# Fitting a two-helix face to a DUF2120 protein

A glycine lies exposed in the middle of one of the target's helices. With no side chain of its own, it leaves a shallow hollow among alanines and a valine, with glutamates at either end. The target is a DUF2120 domain-containing protein from Methanobacteriales, and the binder is a 67-residue minibinder. All structures and binding effects here are computed predictions, and none has been measured.

Target sequence: MKLHRIAGEIMGFFEAFEGSRPALDSREILIVRGMSRKRMNAEDMSRELDSLIEHLGATELDLLSEEGAALIGVMDEQIRSCVEVGTETDIGGIHRLKESLEDMNFSVDYRLCMADETGLFVVLYRDRSGVGPCFVEAVVSDLSE

Starting binder: SPKTEEERLTEMIEYVKEQIEKLERKLRRLKGEANKKRRDITRSVIAILKKYLKMYQRQRAEVRRRQ

Computed backbone of the complex, before any changes:
């Protein structure tokens, strides 16, 4: 329930529709994807992510820091654990998502943060042409026991 | 070749221990009032990693009992 509530807040903030079901849904980690109805260019994406962090009262972590890397490593293992046991879908980790989007012709921005014992990795991306929709992907991880 | 569940858990235990050690060294380097916020963040992440270490250790012990 906590994970779905937080994911719903994130998707609601971006006025985004999730698909018919989450990309990954377990007790420890939830991955949701949606298409935002907000009109956002690349500069808007950065501002919207900053506004989201403020709205949630979250603490941002630097993706390049030792702290950020360690948290991503744990969240990636949570994803791998679910995929390896065949619970949902063949989803790569946060590192794979980052690399894939960086290699594609997208404008991309992301934030790693913590709120209320929850790890949050939120991605906004759109085609670099600026014509298509903006997409939201949120990885929500339970960091409590 | 696929790893056993015990091997995977052992790798994660070692990884998490290594990250805790790195962050504890960083915490000792973050001195003074100017670094208070950085220390608070580092402490929070260390606390999270210690919870995960306990979880992985419990899971590995359970796997060993069942095997």
């Amino acid at each position: 329930m906590k994970l779905h509530r937080i994911a719903g807040e994130i998707m609601g903030f971006f006025e985004a529709f999730e698909g018919s079901r989450p990309a990954l849904d377990s007790r420890e980690i939830l991955i949701v994807r949606g298409m935002s109805r907000k009109r956002m260019n690349a500069e808007d994406m950065s501002r919207e992510l900053d506004s989201l962090i403020e709205h949630l009262g979250a603490t941002e972590l630097d993706l390049l820091s030792e702290e950020g890397a360690a948290l991503i490593g744990v969240m990636d293992e949570q994803i791998r654990s679910c995929v390896e046991v065949g619970t949902e879908t063949d989803i790569g980790g946060i590192h794979r998502l980052k690399e894939s989007l960086e290699d594609m012709n997208f404008s991309v921005d992301y934030r790693l943060c913590m709120a209320d014992e929850t790890g949050l990795f939120v991605v906004l991306y759109r085609d670099r042409s600026g014509v298509g929709p903006c997409f939201v992907e949120a990885v929500v991880s339970d960091l409590s026991e | 070749s696929p790893k056993t569940e015990e091997e995977r858990l052992t790798e994660m235990i070692e990884y998490v221990k290594e990250q805790i050690e790195k962050l504890e060294r960083k915490l000792r380097r973050l001195k003074g009032e100017a670094n208070k916020k950085r220390r608070d963040i580092t402490r929070s992440v260390i606390a999270i990693l210690k919870k995960y270490l306990k979880m992985y250790q419990r899971q590995r012990a359970e796997v060993r009992r069942r095997q």

The binder's first helix lays Met12, Tyr15, Gln19, Leu23 and Lys26 along the target stretch from Glu77 back to Glu66, with Tyr15 over the glycine, Gly73. Its second helix, from Ile41 to Tyr56, touches the same stretch and reaches the target's Thr59, Met114, Glu117 and Leu143. Each step edits the current lead, initially this starting design, and is compared with it.

## Step 1: Tyr15 and Leu49

As a result of changing tyrosine 15 to phenylalanine and leucine 49 to threonine, much of the predicted affinity is lost. In the lead, Tyr15 covers the target's Gly73 and Leu49 rests on its Ala70. The variant has no reliable pose, so its contacts cannot be read. Phenylalanine keeps the ring, whereas threonine is shorter, more polar and less comfortable in a helix than leucine. That makes position 49 my suspect, though the pair cannot be separated here.

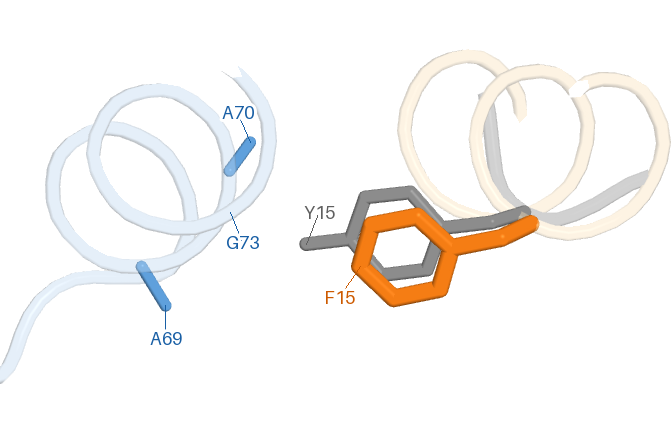
Tyrosine 15 to phenylalanine, laid onto the earlier pose near Ala69, Ala70 and Gly73, with the old side chain gray, the new one orange and target residues blue. These views use one predicted model apiece and draw its polar contacts as dashes; the discussion ignores those that don't recur across predictions.

## Step 2: Leu23 and Lys51

The variant with leucine 23 to isoleucine and lysine 51 to glutamate is predicted to bind less tightly than the current lead. Leu23 lies against the target's Glu66 and Glu67, but isoleucine reaches only Glu67. Lys51 forms a salt bridge with the target's Glu117, while glutamate merely grazes Leu143. Either loss could matter, and both edits are dropped.

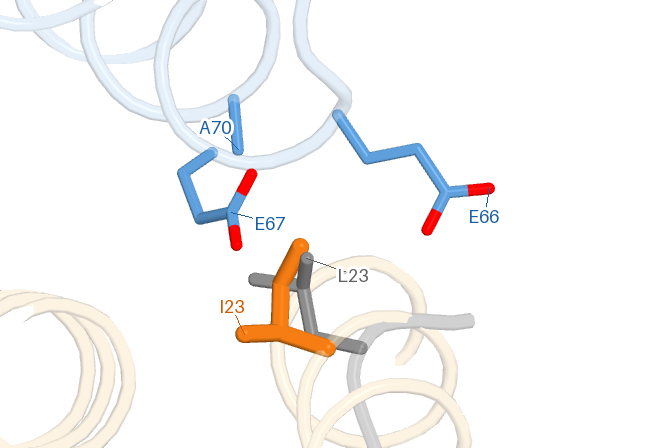
Leucine 23 to isoleucine, with the target's Glu66, Glu67 and Ala70.

## Step 3: Gln19

The glutamine 19 to asparagine variant behaves as an improved binder in the prediction. Both residues sit against the target's Ala70, and asparagine offers the same amide on a chain one carbon shorter. The contacts do not explain the gain. Asn19 is carried forward.

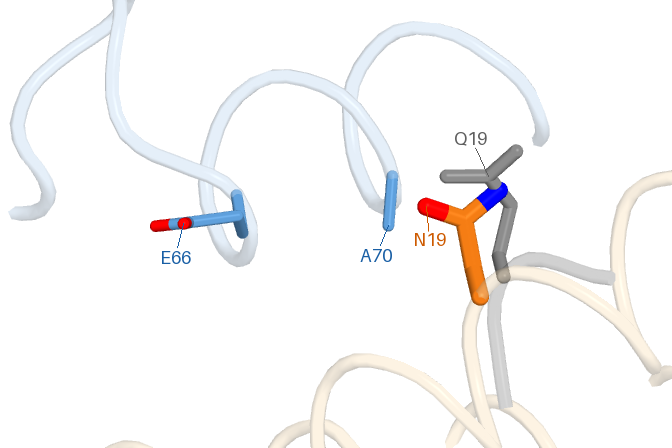
Glutamine 19 to asparagine, with the target's Glu66 and Ala70.

## Step 4: Tyr15

With tyrosine 15 to histidine, the predicted affinity falls. In the current lead, Tyr15 covers the target's Ala70 and Gly73 and hydrogen-bonds to the backbone of Ala69. Histidine makes no lasting contact, and the binder shifts. Its Ile41, Ile48 and Leu49 find new contacts, while Met12 leaves the target's Glu77 and Tyr52 stops resting on Gln78. The smaller, more polar ring is probably a poor cover for the hollow, so tyrosine stays.

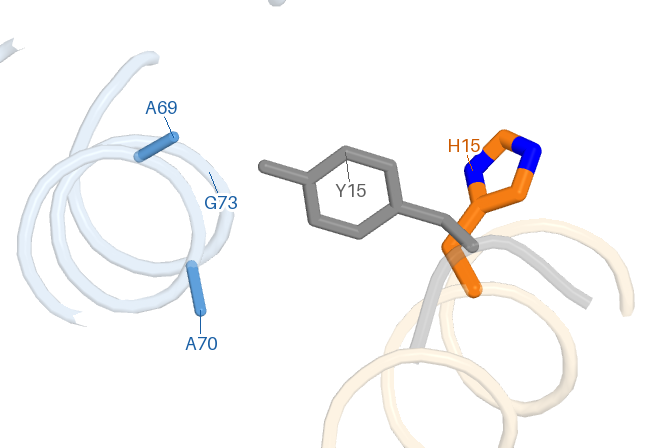
Tyrosine 15 to histidine, with the target's Ala69, Ala70 and Gly73.

## Step 5: Tyr15 and Leu23

Changing tyrosine 15 to valine and leucine 23 to tyrosine is likely a major setback. No dependable pose emerges. Valine removes the broad ring over the target's Ala70 and Gly73, along with the bond to Ala69, while tyrosine adds bulk where Leu23 fits against Glu66 and Glu67. An empty hollow or a crowded neighboring patch could each unseat the helix.

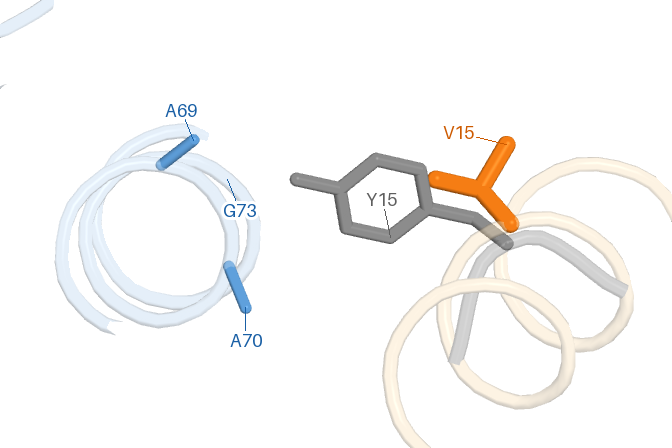
Tyrosine 15 to valine, laid onto the earlier pose near the target's Ala69, Ala70 and Gly73.

## Step 6: Ser44 and Tyr52

The form carrying serine 44 to arginine and tyrosine 52 to phenylalanine is predicted to grip the target more tightly. Ser44 hardly reaches the target's Met114. Arginine lies against that methionine and hydrogen-bonds to Thr59 and the backbone of Asp116, using both its long carbon chain and its polar tip.

At position 52, the binder gives up hydrogen bonds to the target's Gln78 and the backbone of Asp142, but the ring stays on Val74 and Leu143 and now meets Glu145. The new reach of Arg44 is an attractive explanation, though neither edit is tested alone. Both join the lead.

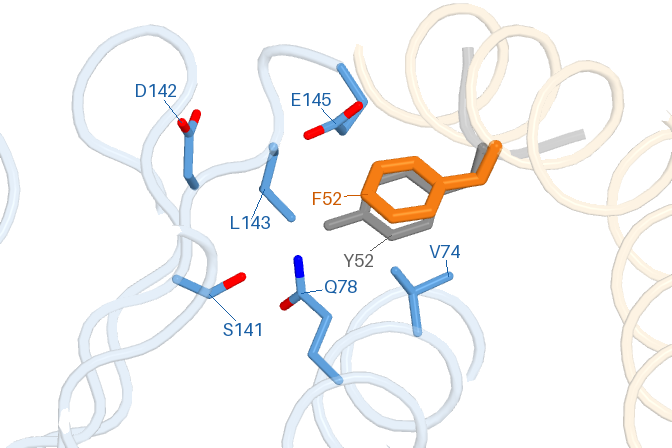
Tyrosine 52 to phenylalanine, with the target's Val74, Gln78, Asp142, Leu143 and Glu145.

## Step 7: Arg44 and Phe52

As a result of changing arginine 44 to isoleucine and phenylalanine 52 to glutamate, predicted affinity drops sharply. The binder finds no convincing placement. Isoleucine cannot make the hydrogen bonds that Arg44 offers the target's Thr59 and Asp116. Glutamate puts a negative charge where a ring sat on the greasy Val74 and Leu143, next to the acidic Glu145. Both look costly.

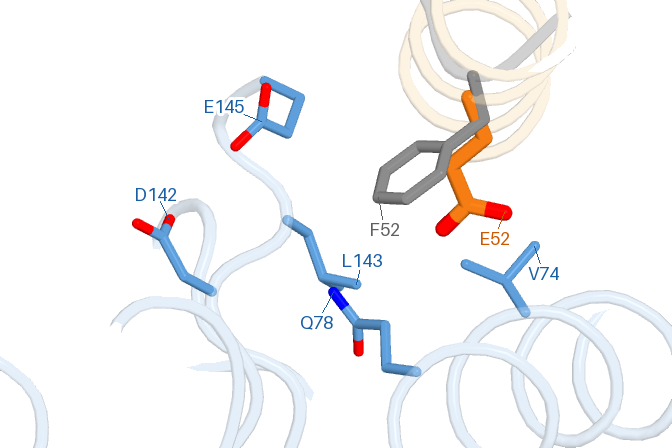
Phenylalanine 52 to glutamate, laid onto the earlier pose near the target's Val74, Leu143 and Glu145.

## Step 8: Met12 and Asn19

The variant with methionine 12 to leucine and asparagine 19 to glutamate is expected to bind far less tightly than the current lead. Its pose is too uncertain to interpret. In the lead, Met12 rests on the target's Glu77 and Asn19 on Ala70. Leucine is a conservative replacement, whereas glutamate brings an acid to a nonpolar spot about a turn from the target's Glu66 and Glu67, so I suspect the charge.

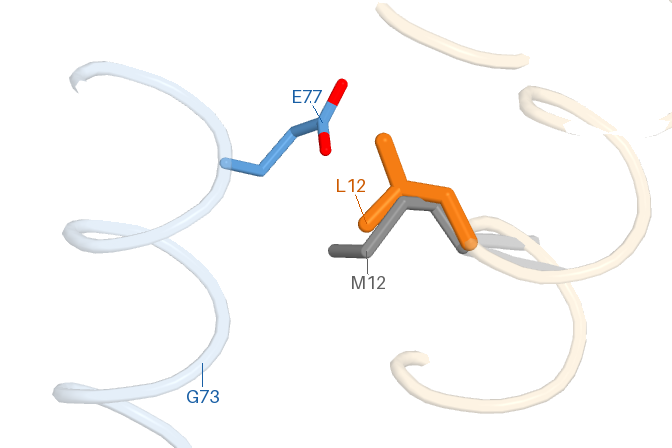
Methionine 12 to leucine, laid onto the earlier pose near the target's Gly73 and Glu77.

## Step 9: Arg8 and Met12

The variant combining arginine 8 to lysine and methionine 12 to lysine behaves as a badly compromised binder in the prediction. Arg8 leans on the target's Arg80 despite their like charges, and Lys8 loses that contact. Lys12 stays against Glu77 and adds a salt bridge to it.

The binder moves, however. Its Ile41 and Thr42 settle against the target's Glu67, while Tyr15 loses its hold on Ala69 and Gly73. A new salt bridge seems to be poor compensation for lifting the ring out of the hollow.

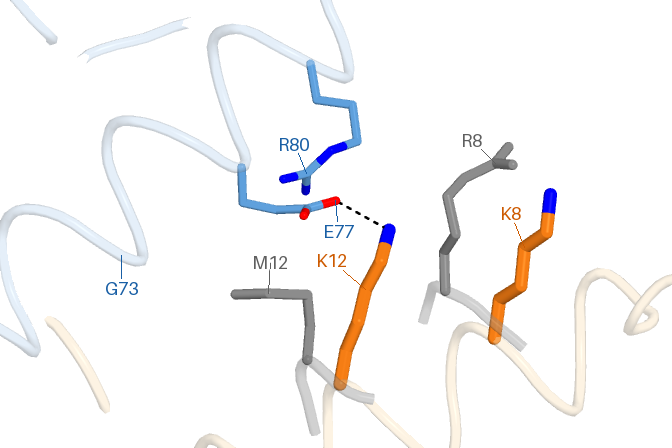
Arginine 8 to lysine and methionine 12 to lysine, with the target's Gly73, Glu77 and Arg80.

## Step 10: Thr42

With threonine 42 to arginine, the predicted affinity falls steeply. Threonine hydrogen-bonds to the target's Glu67, and arginine turns that into a salt bridge. But the binder's Lys26 loses its own bridge to Glu67, while gaining a contact with Glu66. The long arginine may simply displace an existing partner in a space better suited to a small residue. Thr42 stays.

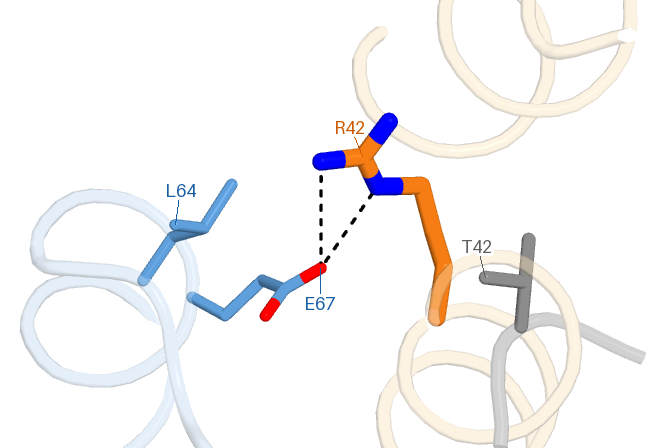
Threonine 42 to arginine, with the target's Leu64 and Glu67.

## Step 11: Tyr15 and Lys22

Changing tyrosine 15 to tryptophan and lysine 22 to arginine is likely an improvement. Tryptophan gives up the hydrogen bond to the target's Ala69 backbone but spreads over both Ala70 and Gly73, where tyrosine in this lead covers only the glycine. Lys22 has no stable partner, while arginine lies against the target's Glu66.

Elsewhere in the binder, Ile41 and Thr42 close onto the target's Glu67, and Asn19 eases off Ala70. A wider ring suits a flat hollow and arginine suits an acidic rim, so either could contribute. Both are carried forward.

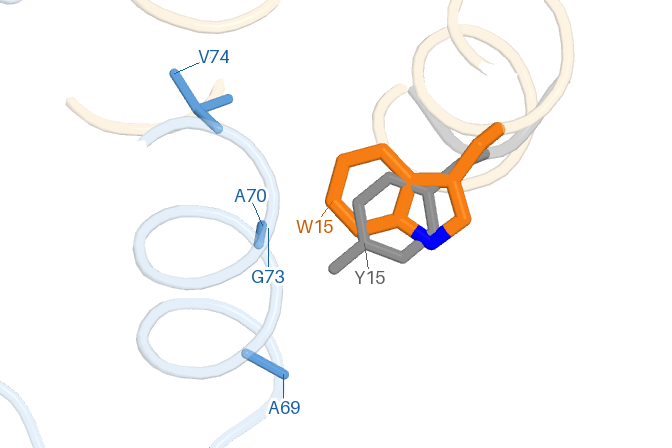
Tyrosine 15 to tryptophan, with the target's Ala69, Ala70, Gly73 and Val74.

## Step 12: Trp15 and Tyr56

The form carrying tryptophan 15 to tyrosine and tyrosine 56 to phenylalanine is predicted to grip less tightly. Tyr15 regains the bond to the target's Ala69 but leaves Ala70, which the binder's Asn19 touches again. Phe56 rests on the target's Glu77 just as tyrosine does. This fits the idea that coverage at position 15 matters more than the hydrogen bond, although the missing hydroxyl at 56 could also count. The lead is unchanged.

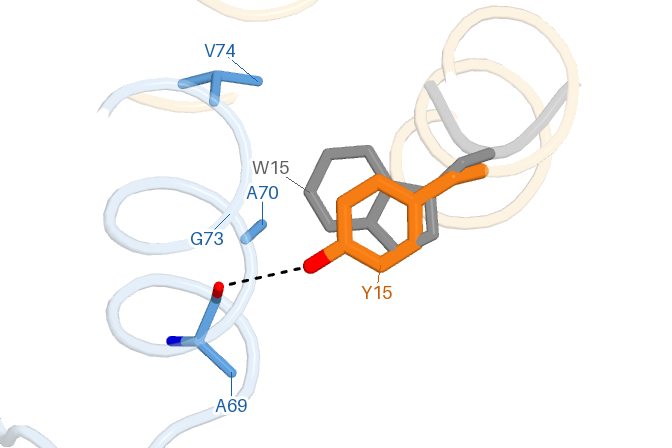
Tryptophan 15 to tyrosine, with the target's Ala69, Ala70, Gly73 and Val74.

## Step 13: Met12 and Asn19

As a result of changing methionine 12 to leucine and asparagine 19 to glutamine, predicted affinity is neither gained nor lost. Leucine takes over the contact with the target's Glu77, and glutamine reaches the Ala70 that asparagine now only brushes. The binder's Arg58 also gains a salt bridge to the target's Glu145.

Leucine is tolerated here, which points toward Glu19 as the trouble in step 8, though the lead has changed since. With no net gain, Met12 and Asn19 remain.

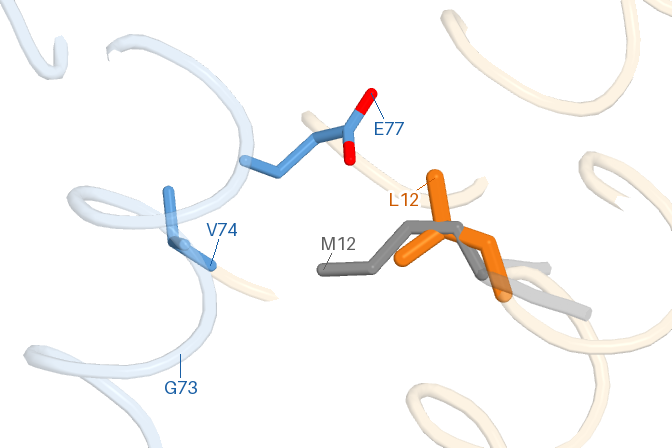
Methionine 12 to leucine, with the target's Gly73, Val74 and Glu77.

## Step 14: Lys26 and Ile48

The variant with lysine 26 to aspartate and isoleucine 48 to valine is predicted to bind much more weakly than the current lead. It has no trustworthy pose. Lys26 forms salt bridges with the target's Glu66 and Glu67, so aspartate would replace attraction with repulsion. Valine shortens the side chain that meets the target's Leu143. The charge reversal is the likelier cause, but it is not isolated.

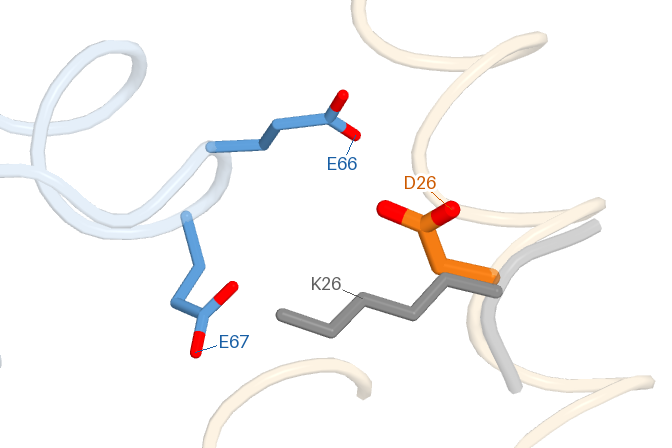
Lysine 26 to aspartate, with the target's Glu66 and Glu67.

## Step 15: Arg22

The arginine 22 to tyrosine variant behaves as a severely weakened binder in the prediction. Tyrosine keeps the contact with the target's Glu66 and adds a hydrogen bond, and the binder's Arg44 regains its bond to the backbone of Asp116. These contacts do not account for the loss. Lysine and arginine both supply a positive charge near the acidic rim, and that may be what tyrosine lacks.

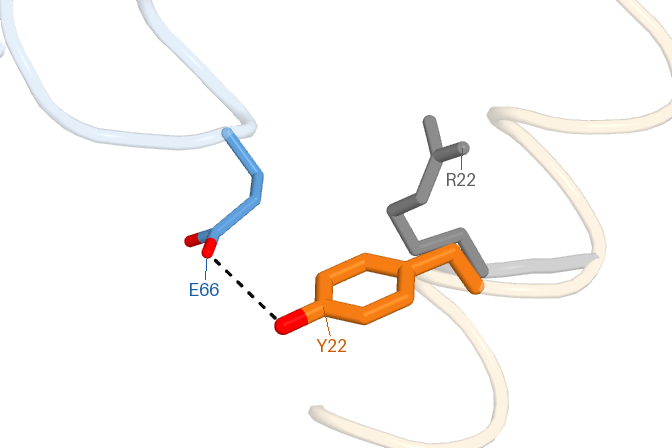
Arginine 22 to tyrosine, with the target's Glu66.

## Step 16: Ile41 and Met55

With isoleucine 41 to aspartate and methionine 55 to leucine, the predicted affinity falls. Ile41 nestles against the target's Thr59, Leu61 and Glu67, all of which aspartate only skims. Position 55 is marginal either way, just brushing the target's Glu145. The likelier cost is at 41, where an acid replaces hydrophobic packing beside a target glutamate.

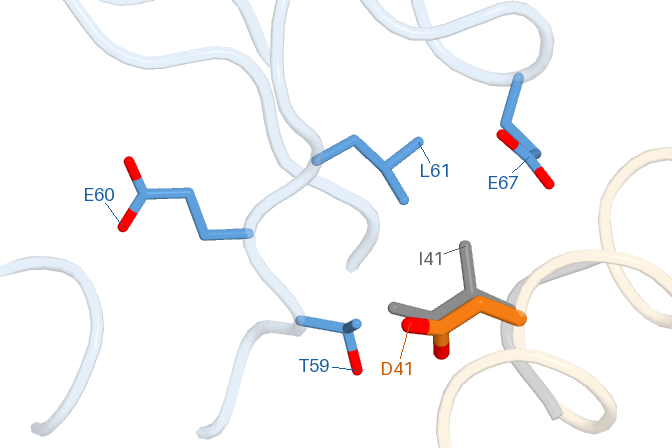
Isoleucine 41 to aspartate, with the target's Thr59, Glu60, Leu61 and Glu67.

## Step 17: Thr42

Changing threonine 42 to histidine is likely a large setback. Histidine still touches the target's Glu67 but loses the hydrogen bond. In the binder, Lys26 gives up its bridge to the target's Glu66 and its packing on Glu67, and Val45 leaves Met114, although Arg22 gains a bridge to Glu66. As with arginine, a larger residue at 42 appears to disturb the arrangement around Lys26.

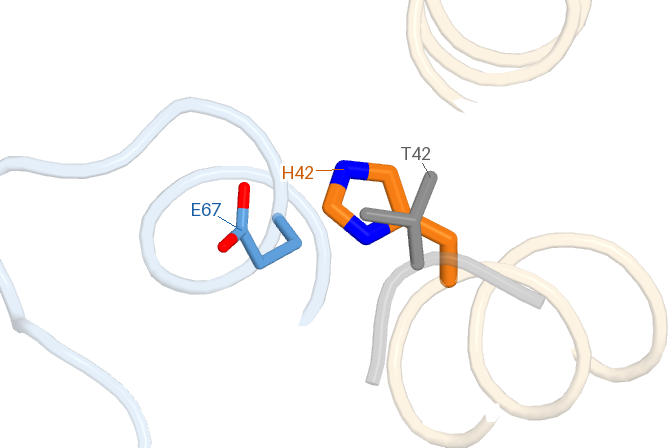
Threonine 42 to histidine, with the target's Glu67.

## Step 18: Ile41 and Phe52

The form carrying isoleucine 41 to glutamate and phenylalanine 52 to methionine is predicted to grip far less tightly. It yields no credible pose. Glutamate again puts an acid near the target's Leu61 and Glu67. Methionine is hydrophobic but lacks the flat ring that spans Val74, Gln78, Leu143 and Glu145. The pair may loosen the second helix at two places at once.

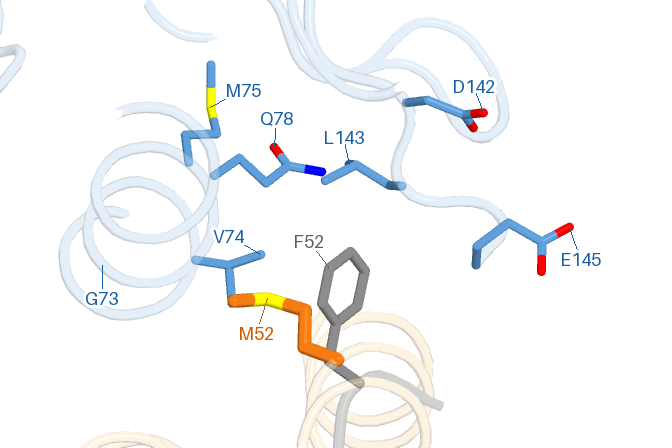
Phenylalanine 52 to methionine, laid onto the earlier pose near the target's Val74, Gln78, Leu143 and Glu145.

## Step 19: Trp15 and Ile41

As a result of changing tryptophan 15 to phenylalanine and isoleucine 41 to valine, predicted affinity is essentially unchanged. Phenylalanine covers the target's Ala70 and Gly73 as tryptophan does, while valine keeps only the contact with Leu61. The binder's Asn19 returns to Ala70, Thr42 stops packing on Glu67, and Phe52 leaves Gln78.

Both replacements preserve the character of their positions. The tolerance of Phe15 also adds to the suspicion of Thr49 in step 1, albeit in a different background. The lead stays.

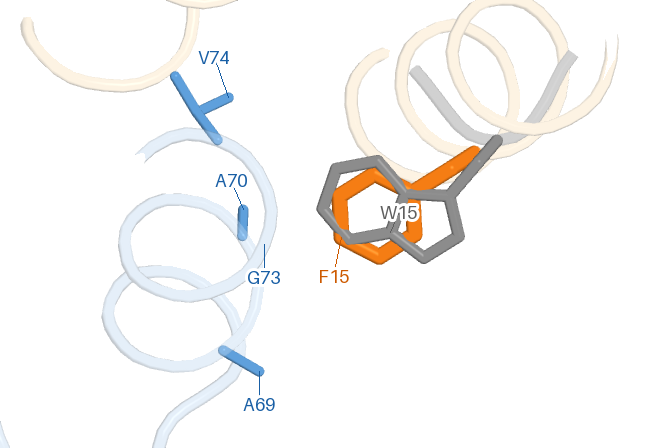
Tryptophan 15 to phenylalanine, with the target's Ala69, Ala70, Gly73 and Val74.

## What this target wants

The best design is the one from step 11. It carries tyrosine 15 to tryptophan, glutamine 19 to asparagine, lysine 22 to arginine, serine 44 to arginine and tyrosine 52 to phenylalanine. Its interface is confidently modelled, and it is predicted to bind far better than the start.

Final binder: SPKTEEERLTEMIEWVKENIERLERKLRRLKGEANKKRRDITRRVIAILKKFLKMYQRQRAEVRRRQ

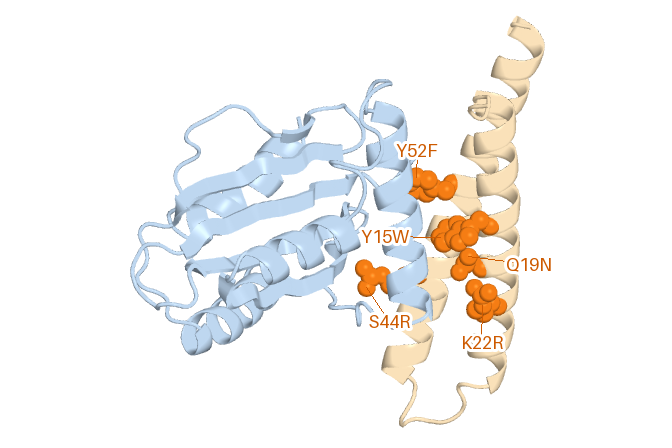
The final complex, with the target pale blue, the binder pale orange and the side chains that differ from the start as orange spheres.

The predictions favor a broad aromatic ring at binder position 15 over the target's Ala70 and Gly73, with tryptophan or phenylalanine serving. They favor another ring at 52, on the target's Val74 and Leu143. Hydrophobic residues at binder positions 12, 23, 41, 45, 48 and 49 fill out the interface, along with Tyr56 and a neutral amide at 19, though support for most of these comes from paired edits or contacts alone.

Around the target's Glu66 and Glu67, the favored arrangement is positive charge at binder positions 22 and 26 with a small hydrogen-bonding threonine at 42. The binder's Arg44 reaches the target's Thr59 and Met114, and its Lys51 pairs with Glu117.

The things to avoid are histidine or valine at 15, bulk at 42, tyrosine at 22, and new acids facing this already acidic surface, since every variant that adds one fares worse in the predictions. An extra salt bridge or hydrogen bond is no guarantee of progress, and the predictions favor edits that leave the rings seated and the existing charge pairs intact.